The binder covers a patch of a Lacticaseibacillus YbhB/YbcL family Raf kinase inhibitor-like protein where strands, a helical stretch and neighboring loops meet. It is a nanobody, with binding loops CDR1, CDR2 and CDR3. All structures here are computed, and every verdict on binding reflects a prediction model's assessment of the interface rather than a measurement.

Target sequence: MSSLLVSSPDFRDGHTMRYANSAWGGDQSPEIHVMGIPARTATMAVTMVDADVLGHRTLPHWVIWNIDPRDRIPSHILPGAHVNEIAGAIQGDVLGRHGYRGPKPTWLRRVTHHYVFTVYALDTRLPLPSGASYHDFMRSIHGHVLRYGSLTGLFSPANK

Starting nanobody: QVQLVESGGSLVQPGGSLRLSCAASGRTDDIFSVGWFRQAPGKEREFVAAIDLILGDTNYADSAKGRFTLSRDNTKNTVYLQMNSLKPDDTAVYYCAASDLPILSTRPSRYHYWGQGTQVTVSS

This is the structural model for those sequences.
Amino acid sequence: MSSLLVSSPDFRDGHTMRYANSAWGGDQSPEIHVMGIPARTATMAVTMVDADVLGHRTLPHWVIWNIDPRDRIPSHILPGAHVNEIAGAIQGDVLGRHGYRGPKPTWLRRVTHHYVFTVYALDTRLPLPSGASYHDFMRSIHGHVLRYGSLTGLFSPANK
Amino acid sequence: QVQLVESGGSLVQPGGSLRLSCAASGRTDDIFSVGWFRQAPGKEREFVAAIDLILGDTNYADSAKGRFTLSRDNTKNTVYLQMNSLKPDDTAVYYCAASDLPILSTRPSRYHYWGQGTQVTVSS
Repeated sequence: MSSLLVSSPDFRDGHTMRYANSAWGGDQSPEIHVMGIPARTATMAVTMVDADVLGHRTLPHWVIWNIDPRDRIPSHILPGAHVNEIAGAIQGDVLGRHGYRGPKPTWLRRVTHHYVFTVYALDTRLPLPSGASYHDFMRSIHGHVLRYGSLTGLFSPANK
Repeated sequence: QVQLVESGGSLVQPGGSLRLSCAASGRTDDIFSVGWFRQAPGKEREFVAAIDLILGDTNYADSAKGRFTLSRDNTKNTVYLQMNSLKPDDTAVYYCAASDLPILSTRPSRYHYWGQGTQVTVSS
């Protein structure tokens, strides 16, 4: 198995995310299910990025790391550098917040964005402080990734 | 910012081989996948192959499978496309592209940085 299989009961891969997952619905992270986790996995991490931002850059919306291996990551992980729902897990600083920032409807109407959730299985616990950025996280996992997989959700203002 | 420079394109006879290089410079720690695309005159840009820079996983277009091989040299920040058994239909400008996600996408829109291209011509 060359990748993690990542899914959510909240939406199907390539389909519209729930309103609750959006900034308008309260920035509630989706429940994430993971299959194919290697036995020697020390920790897991999740990122979510907006892949369709103007200027041809991804925009990070969530980074969480040092999750002990598990096949289910609960929904609605609350803001905070330390994650009460998952002991030991840390959320990095994205968009001025330690926590999930959902899709936010743009001032440009009817633009559908692709939001990519990526789950990493890592062979180590990361020594990153909670102030770490998405780019700090991505650098820290270099050479430590055993397997990864992704899940894509769609969101646009017209899909309330 | 990342700059990508392709090299190695040339004129080759049918059945010949070429190795293309995609050298990255600048903030290379910000890229996590490289894709190769090609564009023949009068045609749309099409996917050839992609490699993720985390695990080395690859994705090949059907037209490339069995003939083309991706590899990388971590010490030179370079990805290579080895092209064997070249056919006249392989004639195109070849572009490398990079993303800050570990993707193997066939879509050009998923790649954020692009090289200027290198010409490959397969002709007798």

Residues are numbered sequentially along each chain, not by an antibody scheme. Each candidate is built on and compared with the baseline, the best design so far.

What does changing the binder's Leu101 to Ile in CDR3 do? Predicted affinity is higher, and this candidate becomes the baseline. The starting nanobody cannot be placed reliably, whereas Ile101 rests against target Val49 and Thr58. Its branching may suit that spot, though there are no earlier contacts to compare.

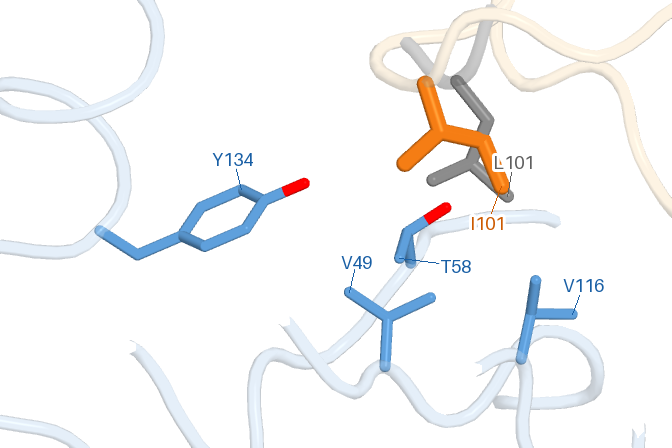
Leu101 to Ile near target Val49 and Thr58, with the old side chain gray, the new one orange and target residues blue. Only one of the repeated predictions is pictured each time, with dashes for its possible hydrogen bonds; some don't hold up in repeat predictions, and the text doesn't count them.

How does Pro102 to Val, next along CDR3, fare? Predicted affinity is about the same, so proline stays. Both side chains lie against target Tyr120 and Tyr148. A backbone hydrogen bond to Tyr148 disappears, perhaps offset by a new one from binder Asp100 to target Tyr134.

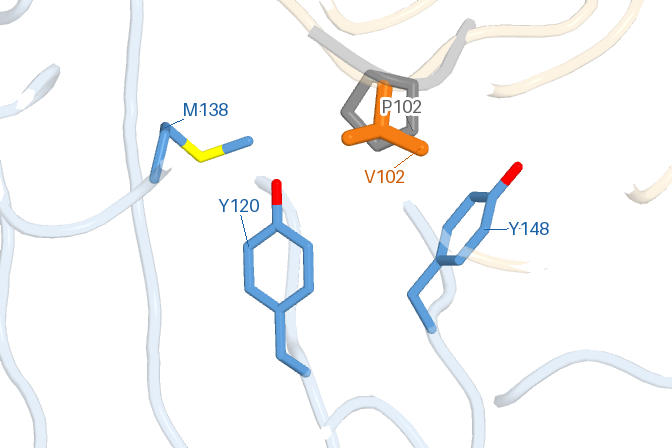
Pro102 to Val beside target Tyr120 and Tyr148.

What follows from combining Leu55 to Phe in CDR2 with Asp100 to Asn and Arg107 to Leu in CDR3? Predicted affinity is far lower, with no dependable docking. In the baseline, Leu55 covers target Leu146, Arg147 and Tyr148, while binder Asp100 and Arg107 hydrogen-bond to target Thr58 and His114, respectively. No single substitution can be blamed.

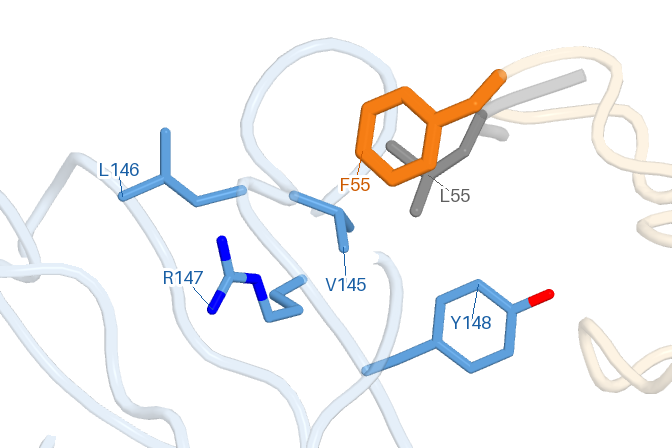
Leu55 to Phe beside target Leu146, Arg147 and Tyr148.

Suppose CDR3 takes Asp100 to Val, Pro102 to Tyr and His112 to Leu together? This candidate has much lower predicted affinity, and its placement is uncertain. It alters a hydrogen-bond partner of target Thr58, the proline against the target's tyrosines, and a histidine lying along target His56, Arg57 and Thr58. Any of these could matter.

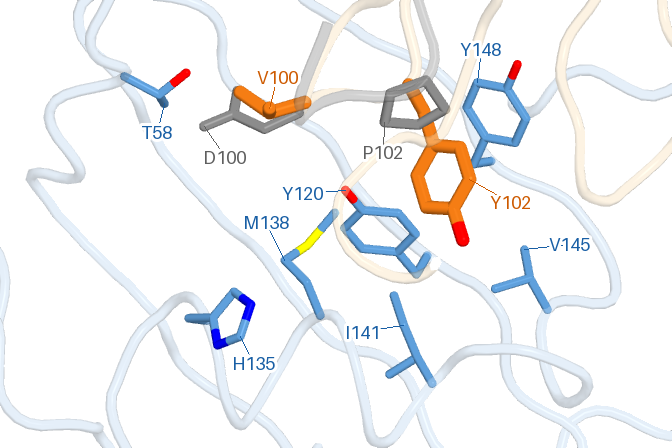
Pro102 to Tyr and Asp100 to Val near target Thr58, Tyr120 and Tyr148.

What about Ile54 to Leu in CDR2? Predicted affinity is far higher, giving a new baseline. Isoleucine touches target Val145, while leucine also reaches target Tyr120 and Tyr148. Moving the branch outward apparently fits the same hydrophobic volume more snugly into this surface.

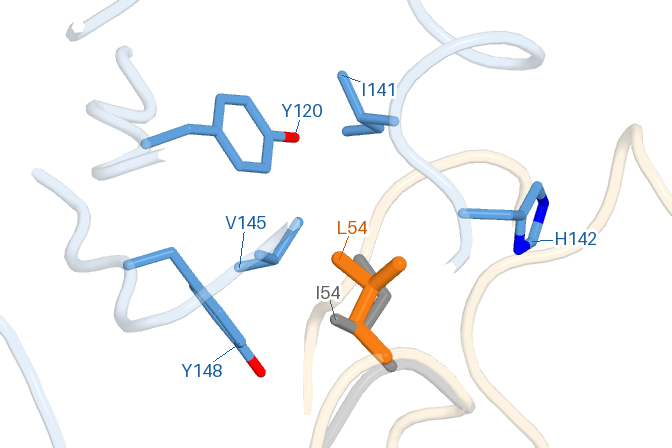
Ile54 to Leu among target Tyr120, Val145 and Tyr148.

How does Arg27 to Lys in CDR1 fare alongside Arg107 to Tyr and Tyr111 to Phe in CDR3? Together they lower predicted affinity. Binder Arg27 sits near the like-charged target Arg139, binder Arg107 grazes target His114, and Tyr111 has no lasting contact. None of the replacements engages the target steadily, and binder Asp29 loses its backbone hydrogen bond to target His142. The individual effects cannot be separated.

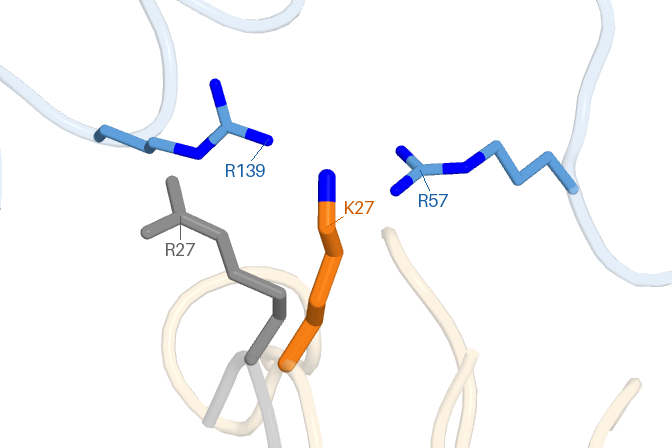
Arg27 to Lys near target Arg57 and Arg139.

What is the effect of Phe32 to Met in CDR1? Predicted affinity drops sharply. Methionine still meets target Met138 and His142, although binder Arg110 no longer rests on target Ala51. A rigid ring may fit better than a flexible chain, but the contacts do not explain so large a loss.

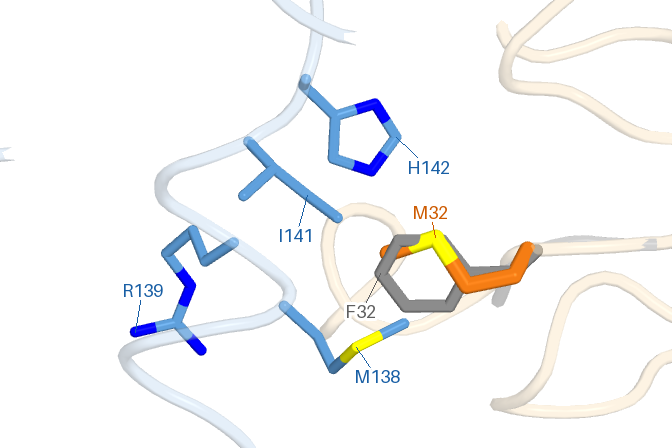
Phe32 to Met beside target Met138 and His142.

Where does Asp100 to Glu in CDR3 rank? It falls below the baseline in predicted affinity. The longer acid forms a salt bridge with target Arg57 but gives up aspartate's packing and hydrogen bond with target Thr58. That close fit seems worth more than the charge pairing.

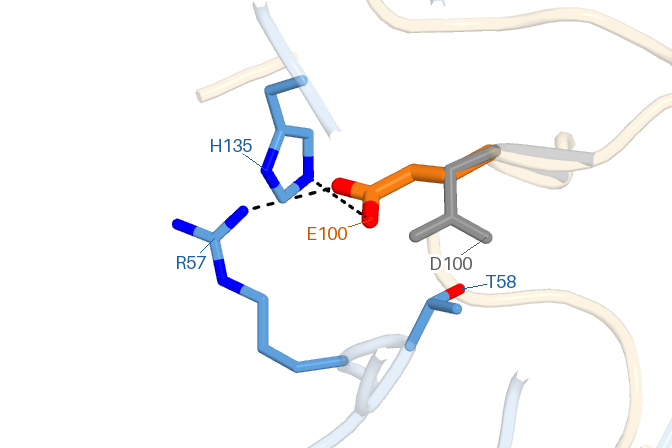
Asp100 to Glu beside target Arg57 and Thr58.

And Asp29 to Thr in CDR1? Predicted affinity is lower. Aspartate lies against target Arg139 and makes a backbone hydrogen bond to target His142, whereas threonine only brushes them. Removing a negative charge beside the arginine may loosen this loop.

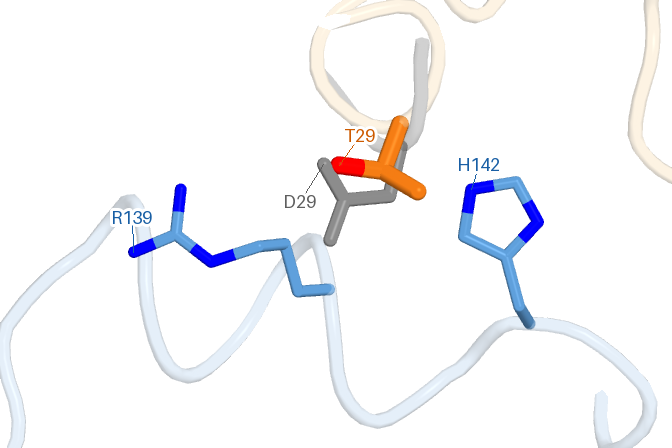
Asp29 to Thr beside target Arg139 and His142.

What happens with Leu54 to Phe in CDR2? The result is a much lower predicted affinity. The ring gains target Met138, Ile141 and His142 but leaves target Tyr148. Binder Asp29 loses its hydrogen bond to His142 and binder Phe32 its packing there, suggesting that, in this baseline, the larger side chain displaces its neighbors.

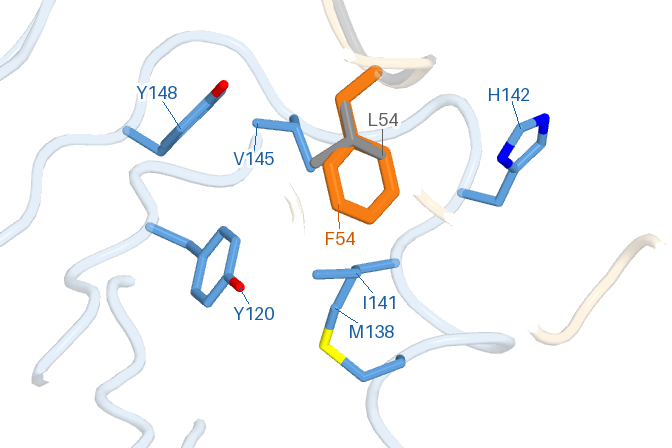
Leu54 to Phe among target Met138, Ile141, His142 and Tyr148.

How does Phe32 to Tyr in CDR1 compare? Predicted affinity is far lower. Tyrosine keeps target Met138 but loses target His142, and binder Asp29 lets go of target Arg139 and His142. The added hydroxyl may be hard to accommodate against the helix.

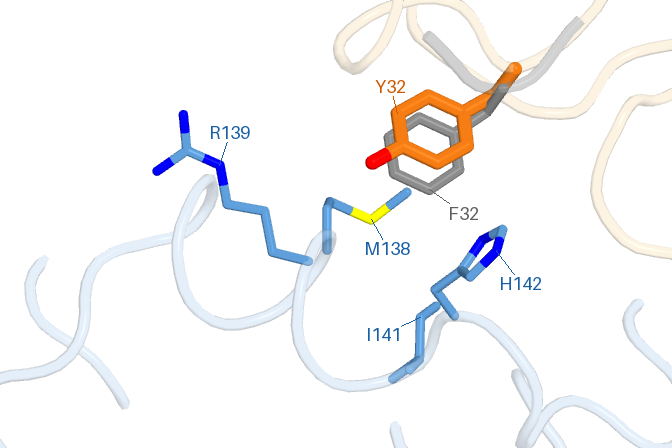
Phe32 to Tyr near target Met138, Arg139 and His142.

What if Leu54 to Phe comes with Arg107 to Gln and Arg110 to Gly in CDR3? Predicted affinity falls steeply, and no reliable complex emerges. Besides replacing leucine, this removes Arg107's light touch on target His114 and Arg110's contacts with target Ala51, Asp52 and His114. Phe54 alone is already costly, so the arginines' share is unclear.

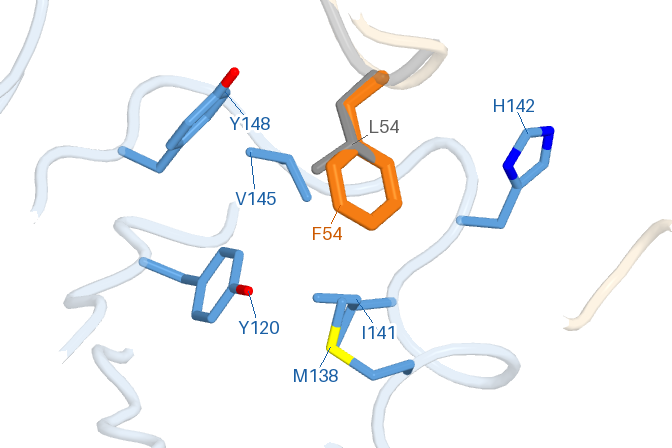
Leu54 to Phe near target Tyr120, Val145 and Tyr148.

What does Arg110 to Lys in CDR3 do? It lowers predicted affinity. Like arginine, lysine touches target Ala51, forms a salt bridge with target Asp52 and hydrogen-bonds to target His114, against which it now also packs. These contacts leave the decline unexplained.

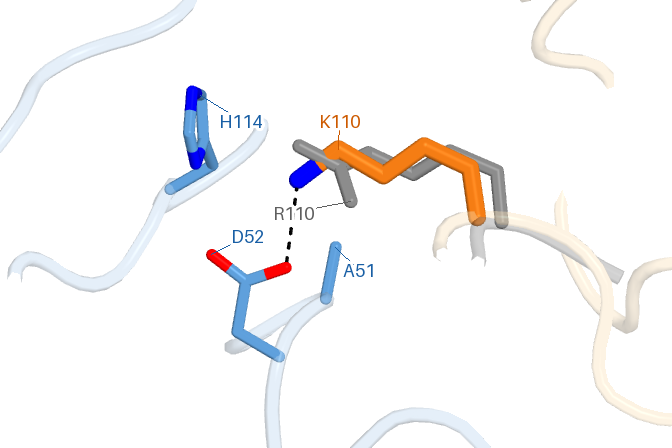
Arg110 to Lys beside target Ala51, Asp52 and His114.

How does Pro102 to Val fare now that the binder carries Leu54? This time predicted affinity is lower. Valine still touches target Tyr148 but loses the backbone hydrogen bond to it and the contact with target Tyr120. Binder Leu54 also slips off target Val145. Positions 54 and 102 share the target's tyrosines, so each probably influences the other's fit.

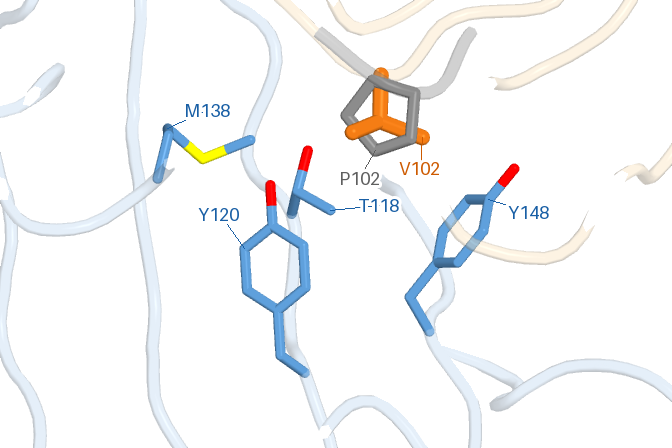
Pro102 to Val near target Thr118, Tyr120 and Tyr148.

What comes of Phe32 to Ile in CDR1? Lower affinity is predicted. Isoleucine retains target Met138 but misses target His142, and binder Asp29 and Pro102 lose their backbone hydrogen bonds to the target. With methionine and tyrosine also trailing, the site appears to favor phenylalanine's particular shape.

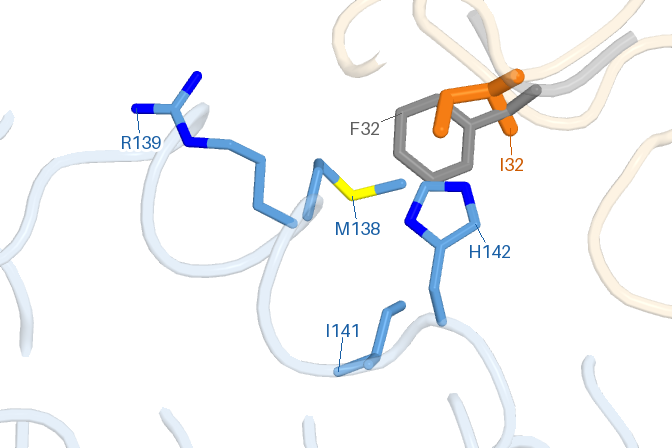
Phe32 to Ile beside target Met138 and His142.

And Pro102 to Leu in CDR3? Predicted affinity declines. Leucine preserves the packing against target Tyr120 and Tyr148 but not the backbone hydrogen bond to Tyr148, and binder Asp29 loses its bond to target His142. Proline's rigidity may help in this setting.

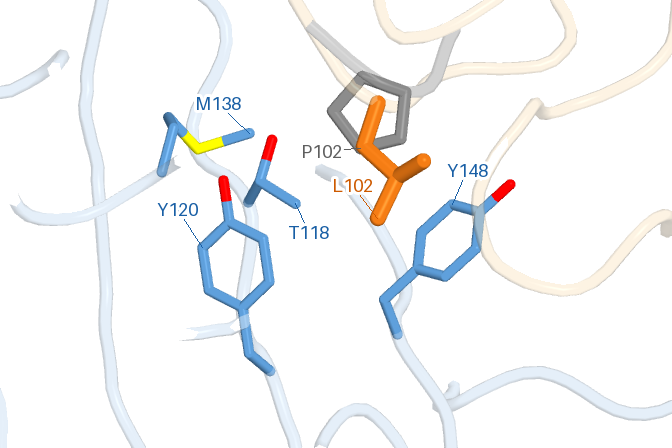
Pro102 to Leu beside target Tyr120 and Tyr148.

What happens when the binder combines Leu54 to Phe, Pro102 to Val and Tyr111 to Lys? Predicted affinity is higher, and all three substitutions enter the baseline. Phe54 leaves the target's tyrosines for its Met138, Ile141 and His142, keeping Val145, while binder Val102 covers target Tyr120 and Tyr148. Unlike the unengaged Tyr111, Lys111 lies against target Val53 and Thr58 and hydrogen-bonds to Thr58 and the target's His56 backbone. Elsewhere, binder Asp30 gains a salt bridge with target Arg57, and binder Arg110 loses its bridge with target Asp52. Since Phe54 and Val102 each lower predicted affinity in the previous baseline, lysine may compensate or the two may fit better together; no candidate separates these possibilities.

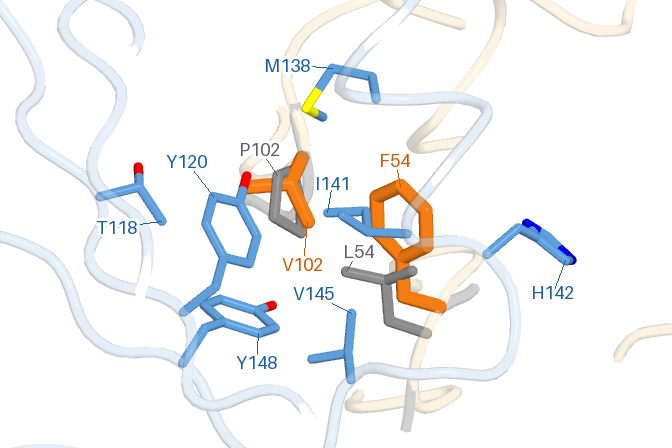
Leu54 to Phe and Pro102 to Val among target Tyr120, Met138, His142 and Tyr148.

What is the effect of Arg107 to Asp in CDR3? Predicted affinity is far lower, so arginine stays. In this baseline it forms a salt bridge with target Asp52 and both touches and hydrogen-bonds to target His114. With aspartate, the binder has no trustworthy placement, plausibly because attraction to Asp52 becomes repulsion.

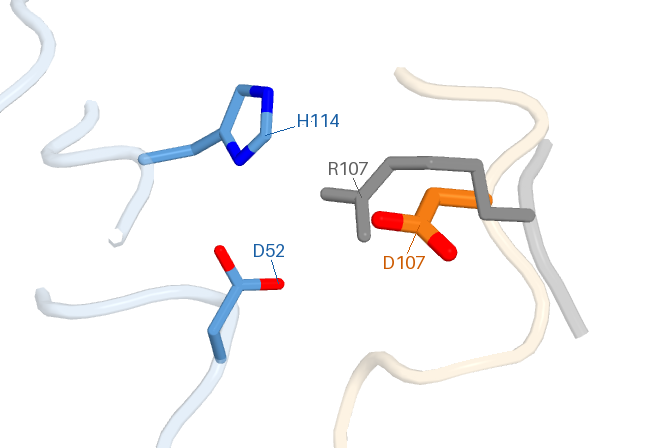
Arg107 to Asp, laid onto the baseline's pose, near target Asp52 and His114.

The best design of the series carries Ile54 to Phe, Leu101 to Ile, Pro102 to Val and Tyr111 to Lys relative to the start. Its predicted affinity is far higher, and its interface is modelled with confidence.

Final nanobody: QVQLVESGGSLVQPGGSLRLSCAASGRTDDIFSVGWFRQAPGKEREFVAAIDLFLGDTNYADSAKGRFTLSRDNTKNTVYLQMNSLKPDDTAVYYCAASDIVILSTRPSRKHYWGQGTQVTVSS

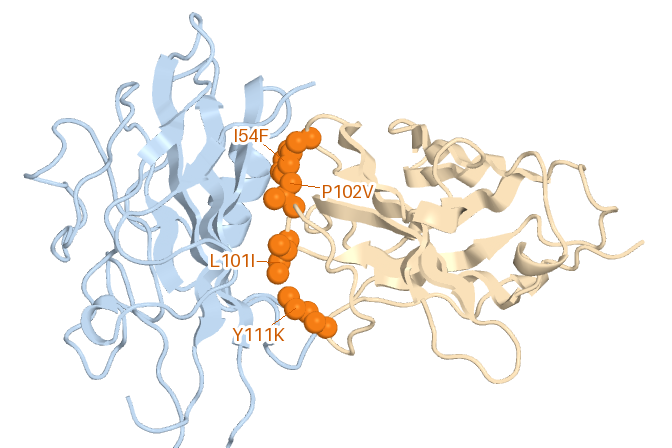
The whole final complex, with the target pale blue, the binder pale orange and side chains that differ from the start as orange spheres.

The predictions favor a closely fitted hydrophobic center. Binder Ile101 sits on target Val49 and Ala51, binder Leu55, Val102 and Ile103 gather around target Tyr148, and binder Phe32 rests on target Met138. Binder positions 54 and 102 are best chosen in context: leucine works with proline, while phenylalanine and valine come out ahead only in the combination that includes Lys111.

Around this center, the predictions favor polar side chains of suitable length and charge. These are binder Asp29 and Asp30 near target Arg139, a short Asp100 and, in the final combination, Lys111 at target Thr58, and Arg107 facing target Asp52 and His114. Arginine is also preferred to lysine at binder position 110. The predictions argue against replacing the binder's Phe32 with methionine, tyrosine or isoleucine, lengthening Asp100, introducing Phe54 on its own, or placing an acid at position 107.